# Side-chain swaps in a nanobody modelled against a DUF309 protein

The target is a DUF309 domain-containing protein from Deinococcus, or possibly one domain of it.

Target sequence: MQERLKKGILLFNARQYWEAHEAWEELWMQATGDDRKALSVLILFAAAMHKRWVHGSLTHRNFHKAQRHLNEIPCLFEGINLCSLKETVWQALSDPEVTPEIPLD

Starting nanobody, numbered sequentially along the chain: EVQLLESGGGLVQPGGSLRLSCAASGRTVSSLYMAWFRQAPGKERELVSEIDVDGSTSYADSVKGRFTISRDNSKNTLYLQMNSLKPEDTAVYYCNAEPDDDLGFDDYWGQGTLVTVSS

Backbone model:
Amino acid sequence: MQERLKKGILLFNARQYWEAHEAWEELWMQATGDDRKALSVLILFAAAMHKRWVHGSLTHRNFHKAQRHLNEIPCLFEGINLCSLKETVWQALSDPEVTPEIPLD
Amino acid sequence: EVQLLESGGGLVQPGGSLRLSCAASGRTVSSLYMAWFRQAPGKERELVSEIDVDGSTSYADSVKGRFTISRDNSKNTLYLQMNSLKPEDTAVYYCNAEPDDDLGFDDYWGQGTLVTVSS
């Protein structure tokens, strides 16, 4: 697993969503095709959580953008199941007791 | 690429009204997620109101029924109409915009306009 991808995962799992997106954006800038869409999904999930719980936004617009990208790519990206993560992020947007976690093996 | 310039702040009596403006350049306001935030001294910045690209809006509970967000495409300007103002509405108000892109965190912010509601 690429080091910047892993760094972003650790930050995301620690609920540091702003920092997670910074790590993933570095990869995103170099990525193309399905890899770029997959990184966009991760960045947009972090943005959705940040906007919801730091800013109090209720539109969930970044989650819906992520879903559009995810519909165009496989669920599995670099060992991450993006489709399972989507379900957990959706739950976490309405339930503060749910914390999304990207497994690391 | 997007520049935001707020105006319309000032001193107002409780119960009064103000209209804040946010002139945008670089992109049309109809292609942006836009929002108003405010920050009172010693407090965290909070979302006041937002308008998505599709025109859907939301409001913080503390301002519902008193504040109205809108935009005017011909003037490329976002507005916040503030009615029935209270001392607790005193804050610096910030215009925020986000393009409909893949990054979600690439926000544009104005410098803010001060609203003071004095009793």

All structures and effects described here come from computation, and none has been measured experimentally.

## CDR2 and the neighbouring loops

The mutant E50→T + D52→Y is predicted to impair binding relative to the starting design. In that design, E50 of the binder's CDR2 rests against target T59, while binder D52 only grazes target R61. The swaps remove acids near an arginine and add a bulky ring, and either change might be unfavourable. The mutant cannot be placed reliably on the target, so its new contacts are unknown. The starting design remains the running best.

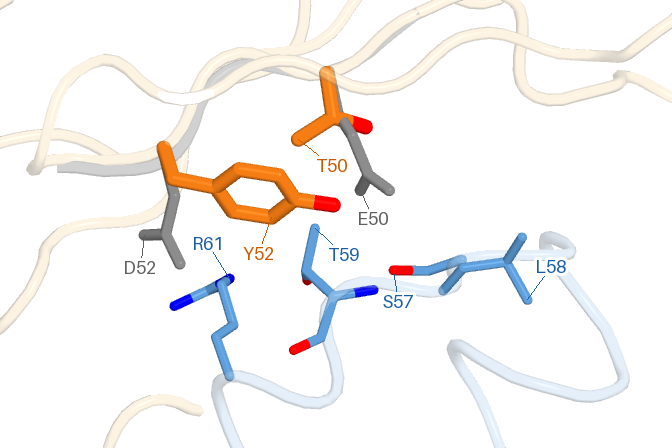
E50→T + D52→Y near target S57, L58, T59 and R61, with the mutant overlaid on the earlier pose, old side chains in gray, new ones in orange and target residues in blue. These views use one predicted model apiece and draw its polar contacts as dashes; the text goes by what most predictions agree on, which may be fewer bonds.

Y33→P + D107→K is also expected to hurt. The binder's Y33, in CDR1, lies against target R61, and its D107, in CDR3, forms a salt bridge with target K51. Proline removes the aromatic surface and constrains the backbone, while lysine puts a positive charge where a negative one pairs with the target. Both are plausible costs, but no dependable pose emerges to show what either new residue does.

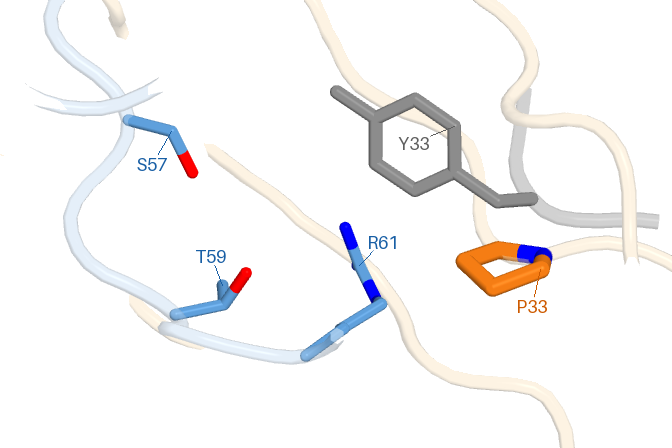
Y33→P with target S57, T59 and R61.

Predicted binding is impaired by S58→D + D101→Y. The binder's S58, in CDR2, has no persistent contact, and its D101, in CDR3, hydrogen-bonds to target K65 through the backbone. Tyrosine could in principle keep that bond, but it replaces an acid near a lysine with a large neutral ring. The mutant's position on the target is uncertain, leaving this explanation tentative.

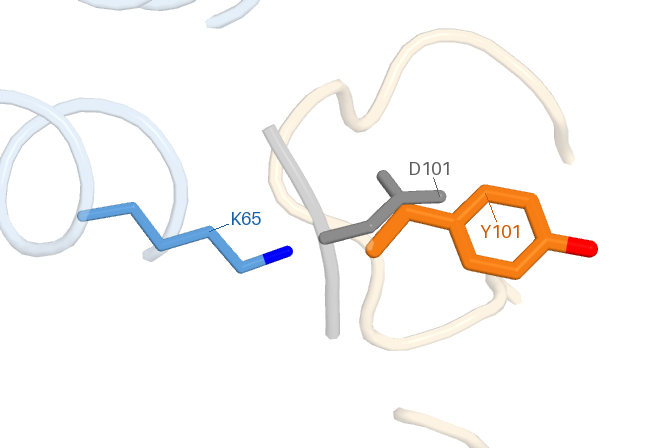
D101→Y with target K65.

Combining E50→V + D106→G is expected to hurt as well. Valine shortens the binder side chain that meets target T59 and removes its ability to hydrogen-bond. Binder D106 has no lasting target contact, although glycine there could make CDR3 floppier. This mutant also lacks a trustworthy pose, and the running best is unchanged.

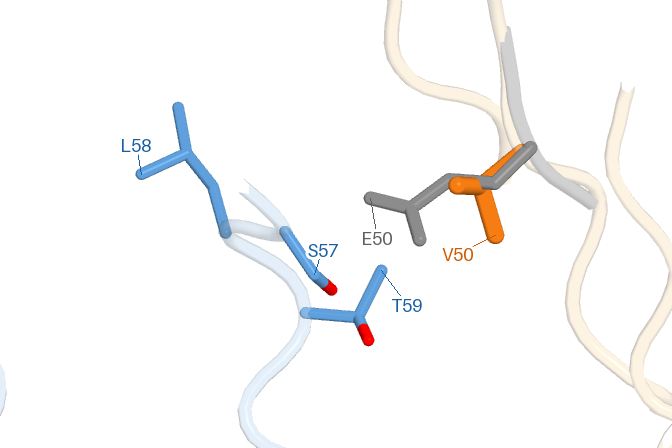
E50→V near target S57, L58 and T59, with the mutant overlaid on the earlier pose.

## The acidic residues of CDR3

D100→S + D102→E is predicted to impair binding. In the running best, binder D100 forms a salt bridge with target R68, while binder D102 sits against target W28 and S40 and hydrogen-bonds to target H69. Serine cannot supply the charge for the bridge, and glutamate may be too long for the space beside the tryptophan. No reliable placement is available to test either idea.

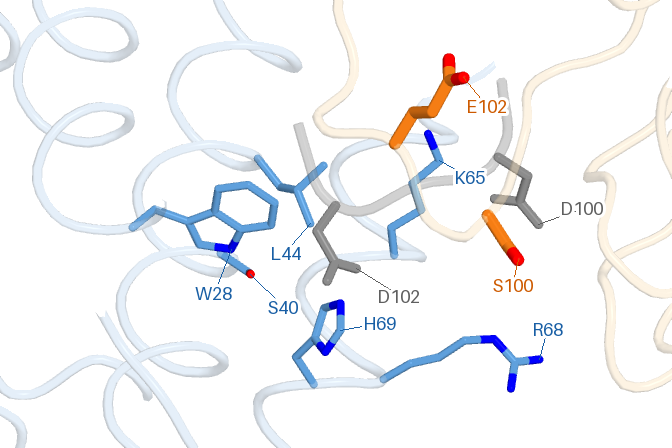
D100→S + D102→E with target W28, S40, L44, K65, R68 and H69.

With S58→E + D106→Y, predicted binding is essentially unchanged. Neither original residue holds a steady contact, whereas the binder's new E58 leans on target L58 and T59 and its Y106 hydrogen-bonds to target E25. Meanwhile, binder D102 loses touch with target W28. Added contacts thus bring no net benefit here, and the swaps are not kept.

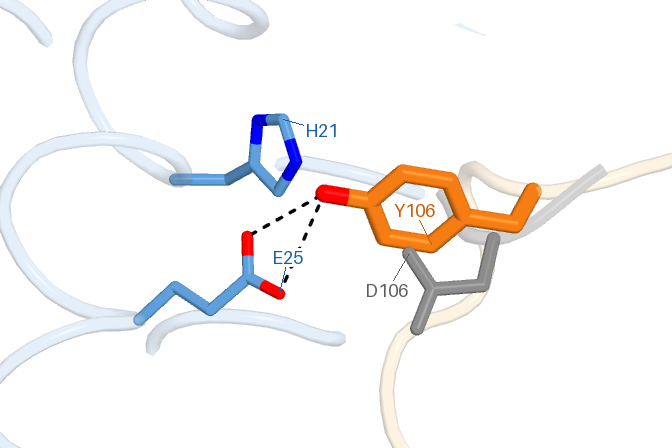
D106→Y with target H21 and E25.

The pair E50→N + D102→Y is expected to hurt. Asparagine leaves a shorter, neutral side chain where binder E50 meets target T59. Tyrosine demands much more room than binder D102 occupies beside target W28, S40 and H69. Crowding is a possible cause, though the mutant does not settle into a credible pose.

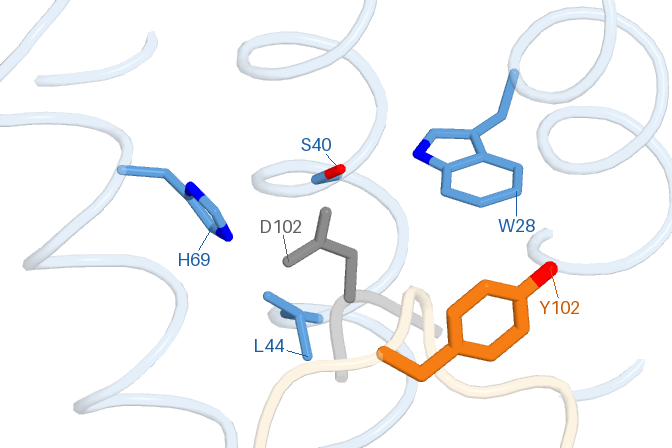
D102→Y near target W28, S40, L44 and H69, with the mutant overlaid on the earlier pose.

D101→E + D102→S is predicted to improve binding greatly, and this mutant becomes the running best. Binder E101 only brushes target K65, giving up the backbone hydrogen bond made by D101. Binder S102 leaves the aspartate's contacts with target W28, S40 and H69, and its backbone bonds to target K65, as does that of binder D100. Binder L103 trades contact with target E25 for the hydrophobic target L44, and binder D52 gains a salt bridge with target R61.

A small, neutral residue at binder position 102 may let the loop seat more closely, which would fit the poorer predictions with glutamate and tyrosine there. The two swaps are made together, however, so neither can take the credit alone.

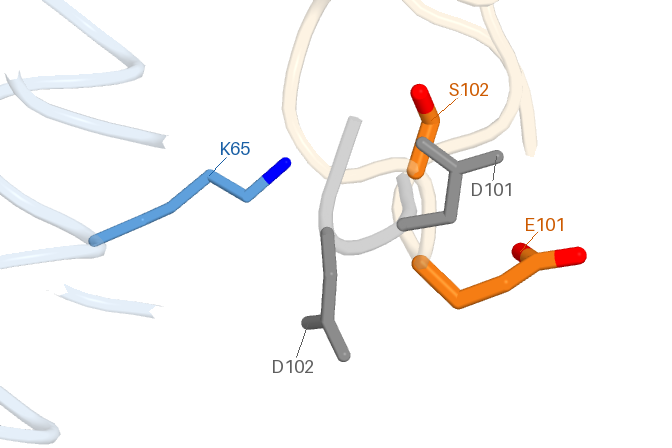
D101→E + D102→S near target K65, with the old binder overlaid on the new pose.

Against this new running best, S58→T + D107→E is predicted to impair binding. Binder position 58 makes only glancing contact with target T59 as either serine or threonine, and binder E107 keeps the salt bridge that D107 makes with target K51. The contacts do not explain the decline.

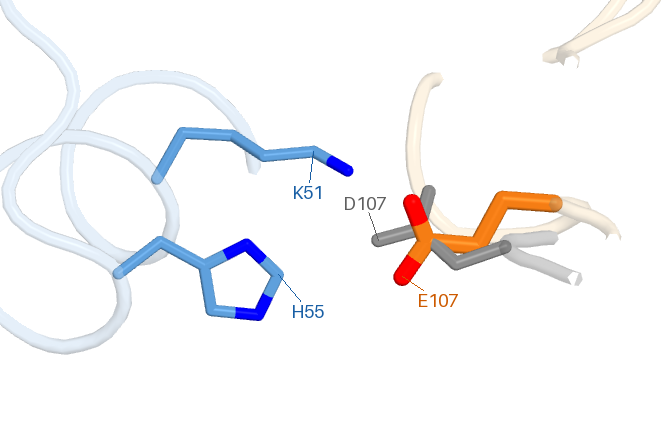
D107→E with target K51 and H55.

## CDR1 and the surroundings of target R61

Y33→R + E101→W is expected to hurt badly. Binder R33 still lies against target R61, as the tyrosine does, but it brings a positive charge close to target K51. Tryptophan at binder position 101 makes no more than the glutamate's faint contact with target K65, and binder D106 now approaches the like-charged target E25. Adding a cation and removing an acid probably both suit this basic surface poorly.

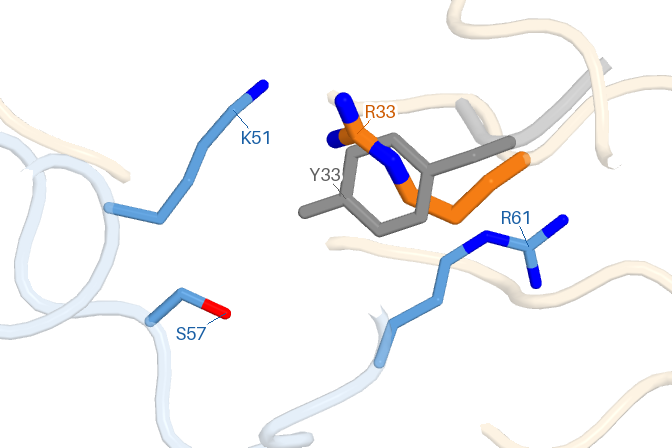
Y33→R with target K51, S57 and R61.

Binding is predicted to be impaired by Y33→W + E50→T. The larger ring of binder W33 touches target T59 as well as R61. Binder T50 keeps contact with target T59 but loses the hydrogen bond that E50 makes to target S57 in the running best. Binder E98 gains a salt bridge with target K65 and loses one with target R61, while binder D106 again nears target E25. The extra aromatic surface seems not to make up for these changes.

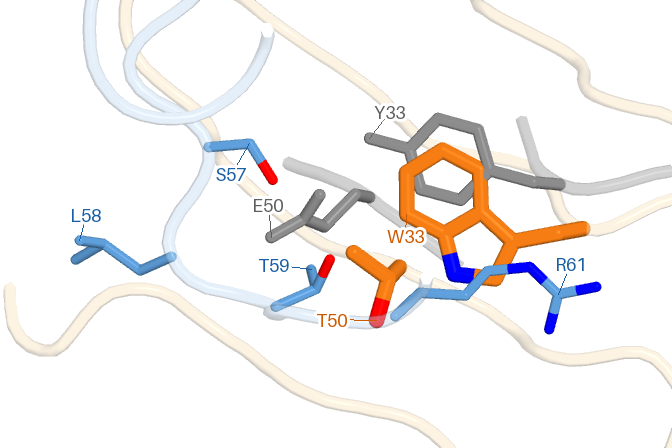
Y33→W + E50→T with target S57, L58, T59 and R61.

L32→M + D100→E is expected to help, and both swaps are carried into the running best. Binder position 32, in CDR1, makes no sustained contact as leucine or methionine. Binder E100 keeps the backbone hydrogen bond to target K65, but its salt bridge goes to target R68, whereas D100 in the preceding design pairs with target R61. Binder E98 now rests on target R61 and hydrogen-bonds to target N62, and binder D52 exchanges its bridge to target R61 for contact with target T59.

The longer acid may distribute the binder's charges better among the target's basic residues, although an indirect effect of the methionine cannot be excluded.

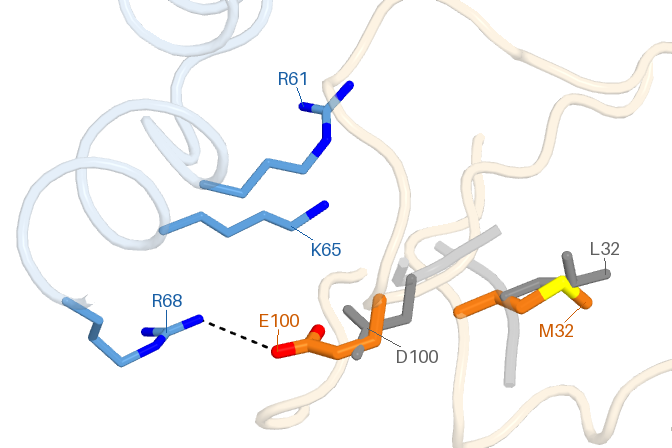
L32→M + D100→E with target R61, K65 and R68.

A large impairment of binding is predicted for E50→A + D107→K. In the running best, binder E50 lies along target S57 and T59 and hydrogen-bonds to both target S57 and the backbone of target L58. A methyl side chain can make neither bond. Lysine at binder position 107 again reverses the charge that pairs with target K51. No convincing pose is found, so the loss of these interactions is inferred from chemistry alone.

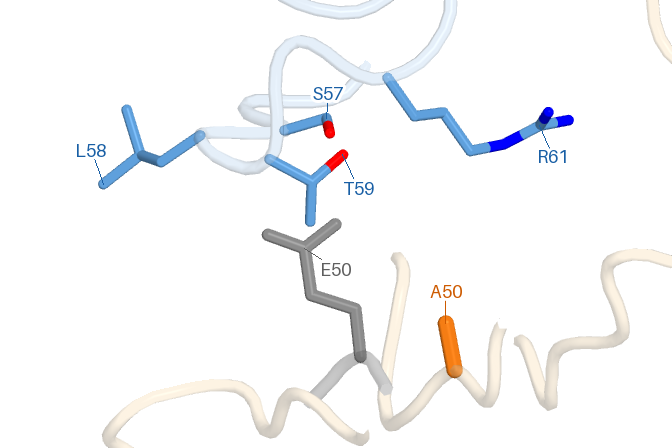
E50→A with target S57, L58, T59 and R61.

## The base and hydrophobic tip of CDR3

E50→I + E98→D is expected to hurt severely. Binder I50 retains contact with target T59 but none of the glutamate's hydrogen bonds. Binder E98 forms salt bridges with target K51, R61 and K65 and a hydrogen bond with target N62. The shorter D98 holds on to R61 and K65 but loses the others, suggesting that reach matters as well as charge.

The whole binder shifts. Its Y33 picks up target K65 and R68, and its N96 bonds to target R61, but its framework residues F37 and L47 come away from target H55 and S57, respectively.

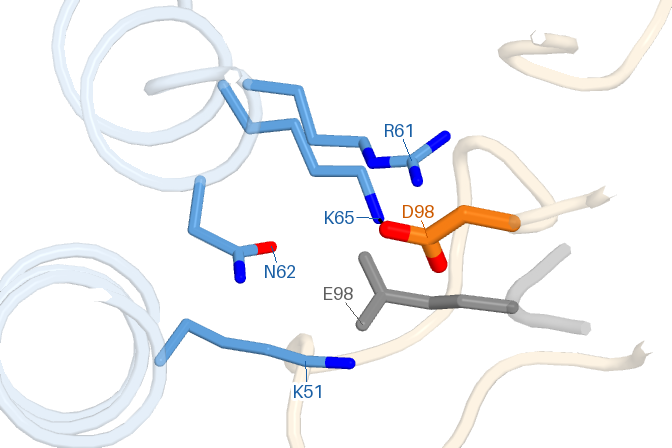
E98→D with target K51, R61, N62 and K65.

Y33→W + F105→L is predicted to impair binding substantially. Binder F105 nestles among target Y17, W18, H21, I43, A46, A47 and H50, a helical pocket rich in rings and nonpolar groups. Leucine touches target K51 but loses target Y17, I43 and A46, so it probably underfills the pocket. Binder W33 keeps target R61 but lacks the contact with target T59 that Y33 now makes, and binder E98 loses its bond to target N62. New hydrogen bonds from binder E50 to target T59 and from the binder's L103 backbone to target H21 do not appear to compensate.

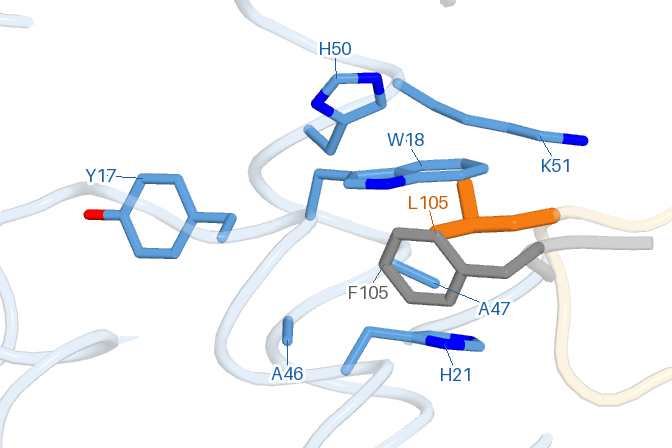
F105→L with target Y17, W18, H21, A46, A47, H50 and K51.

E98→D + L103→F, too, is expected to hurt considerably. Binder F103 keeps the leucine's contacts with target W28, S40, I43 and L44 and extends to target E25. Binder D98 still touches target R61, but its only salt bridge is with target K65, and the bond to target N62 is gone. The binder shifts, its F37 and L47 again leave the target, and its E50 loses the bond to target S57 while pairing with target R61. Both D98 mutants move in a similar way, which implicates the shortened acid without clearing the phenylalanine.

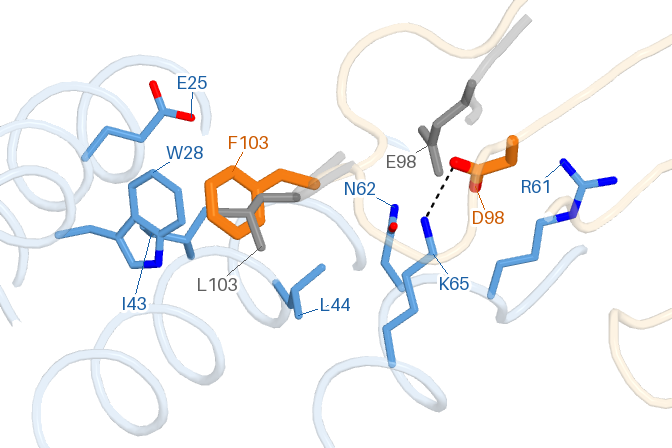
E98→D + L103→F with target E25, W28, I43, L44, R61, N62 and K65.

## The interface as a whole

The best design carries L32→M + D100→E + D101→E + D102→S. It is predicted to bind much better than the starting nanobody, with moderate confidence in the modelled interface.

Final sequence: EVQLLESGGGLVQPGGSLRLSCAASGRTVSSMYMAWFRQAPGKERELVSEIDVDGSTSYADSVKGRFTISRDNSKNTLYLQMNSLKPEDTAVYYCNAEPEESLGFDDYWGQGTLVTVSS

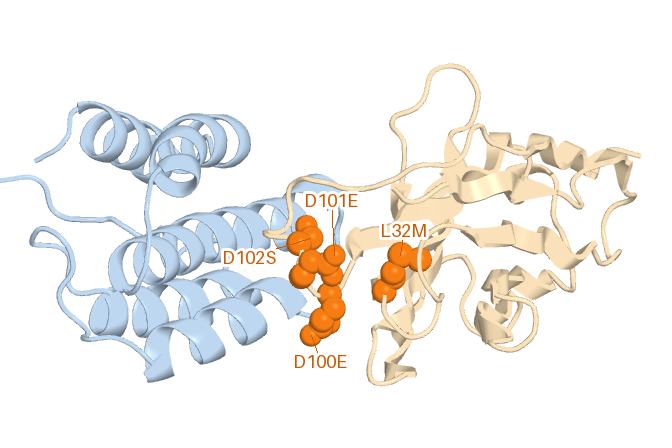
The final complex, with the target in pale blue, the binder in pale orange and side chains that differ from the start as orange spheres.

Because every mutant combines swaps, preferences at individual positions remain inferences. The predictions favor a hydrophobic CDR3 tip, with binder F105 filling the pocket around target Y17, W18 and H21, and binder L103 against target W28, I43 and L44. Next to this tip, they favor a small neutral S102 and glutamate at binder position 101, in a stretch whose backbone hydrogen-bonds to target K65.

The target's basic residues appear to call for acids of suitable length: binder E98 among target K51, R61 and K65, binder E100 toward target R68, and binder D107 at target K51. Along the target loop from S57 to T59, the predictions favor the long, hydrogen-bonding E50 of the binder, with its Y33 against target T59 and R61. Every mutant that replaces either of these is expected to hurt.

The changes to avoid, on these predictions, are positive charge at binder positions 33 and 107, shorter side chains at 50 and 98, bulky rings at 101 and 102, and loss of the ring at 105.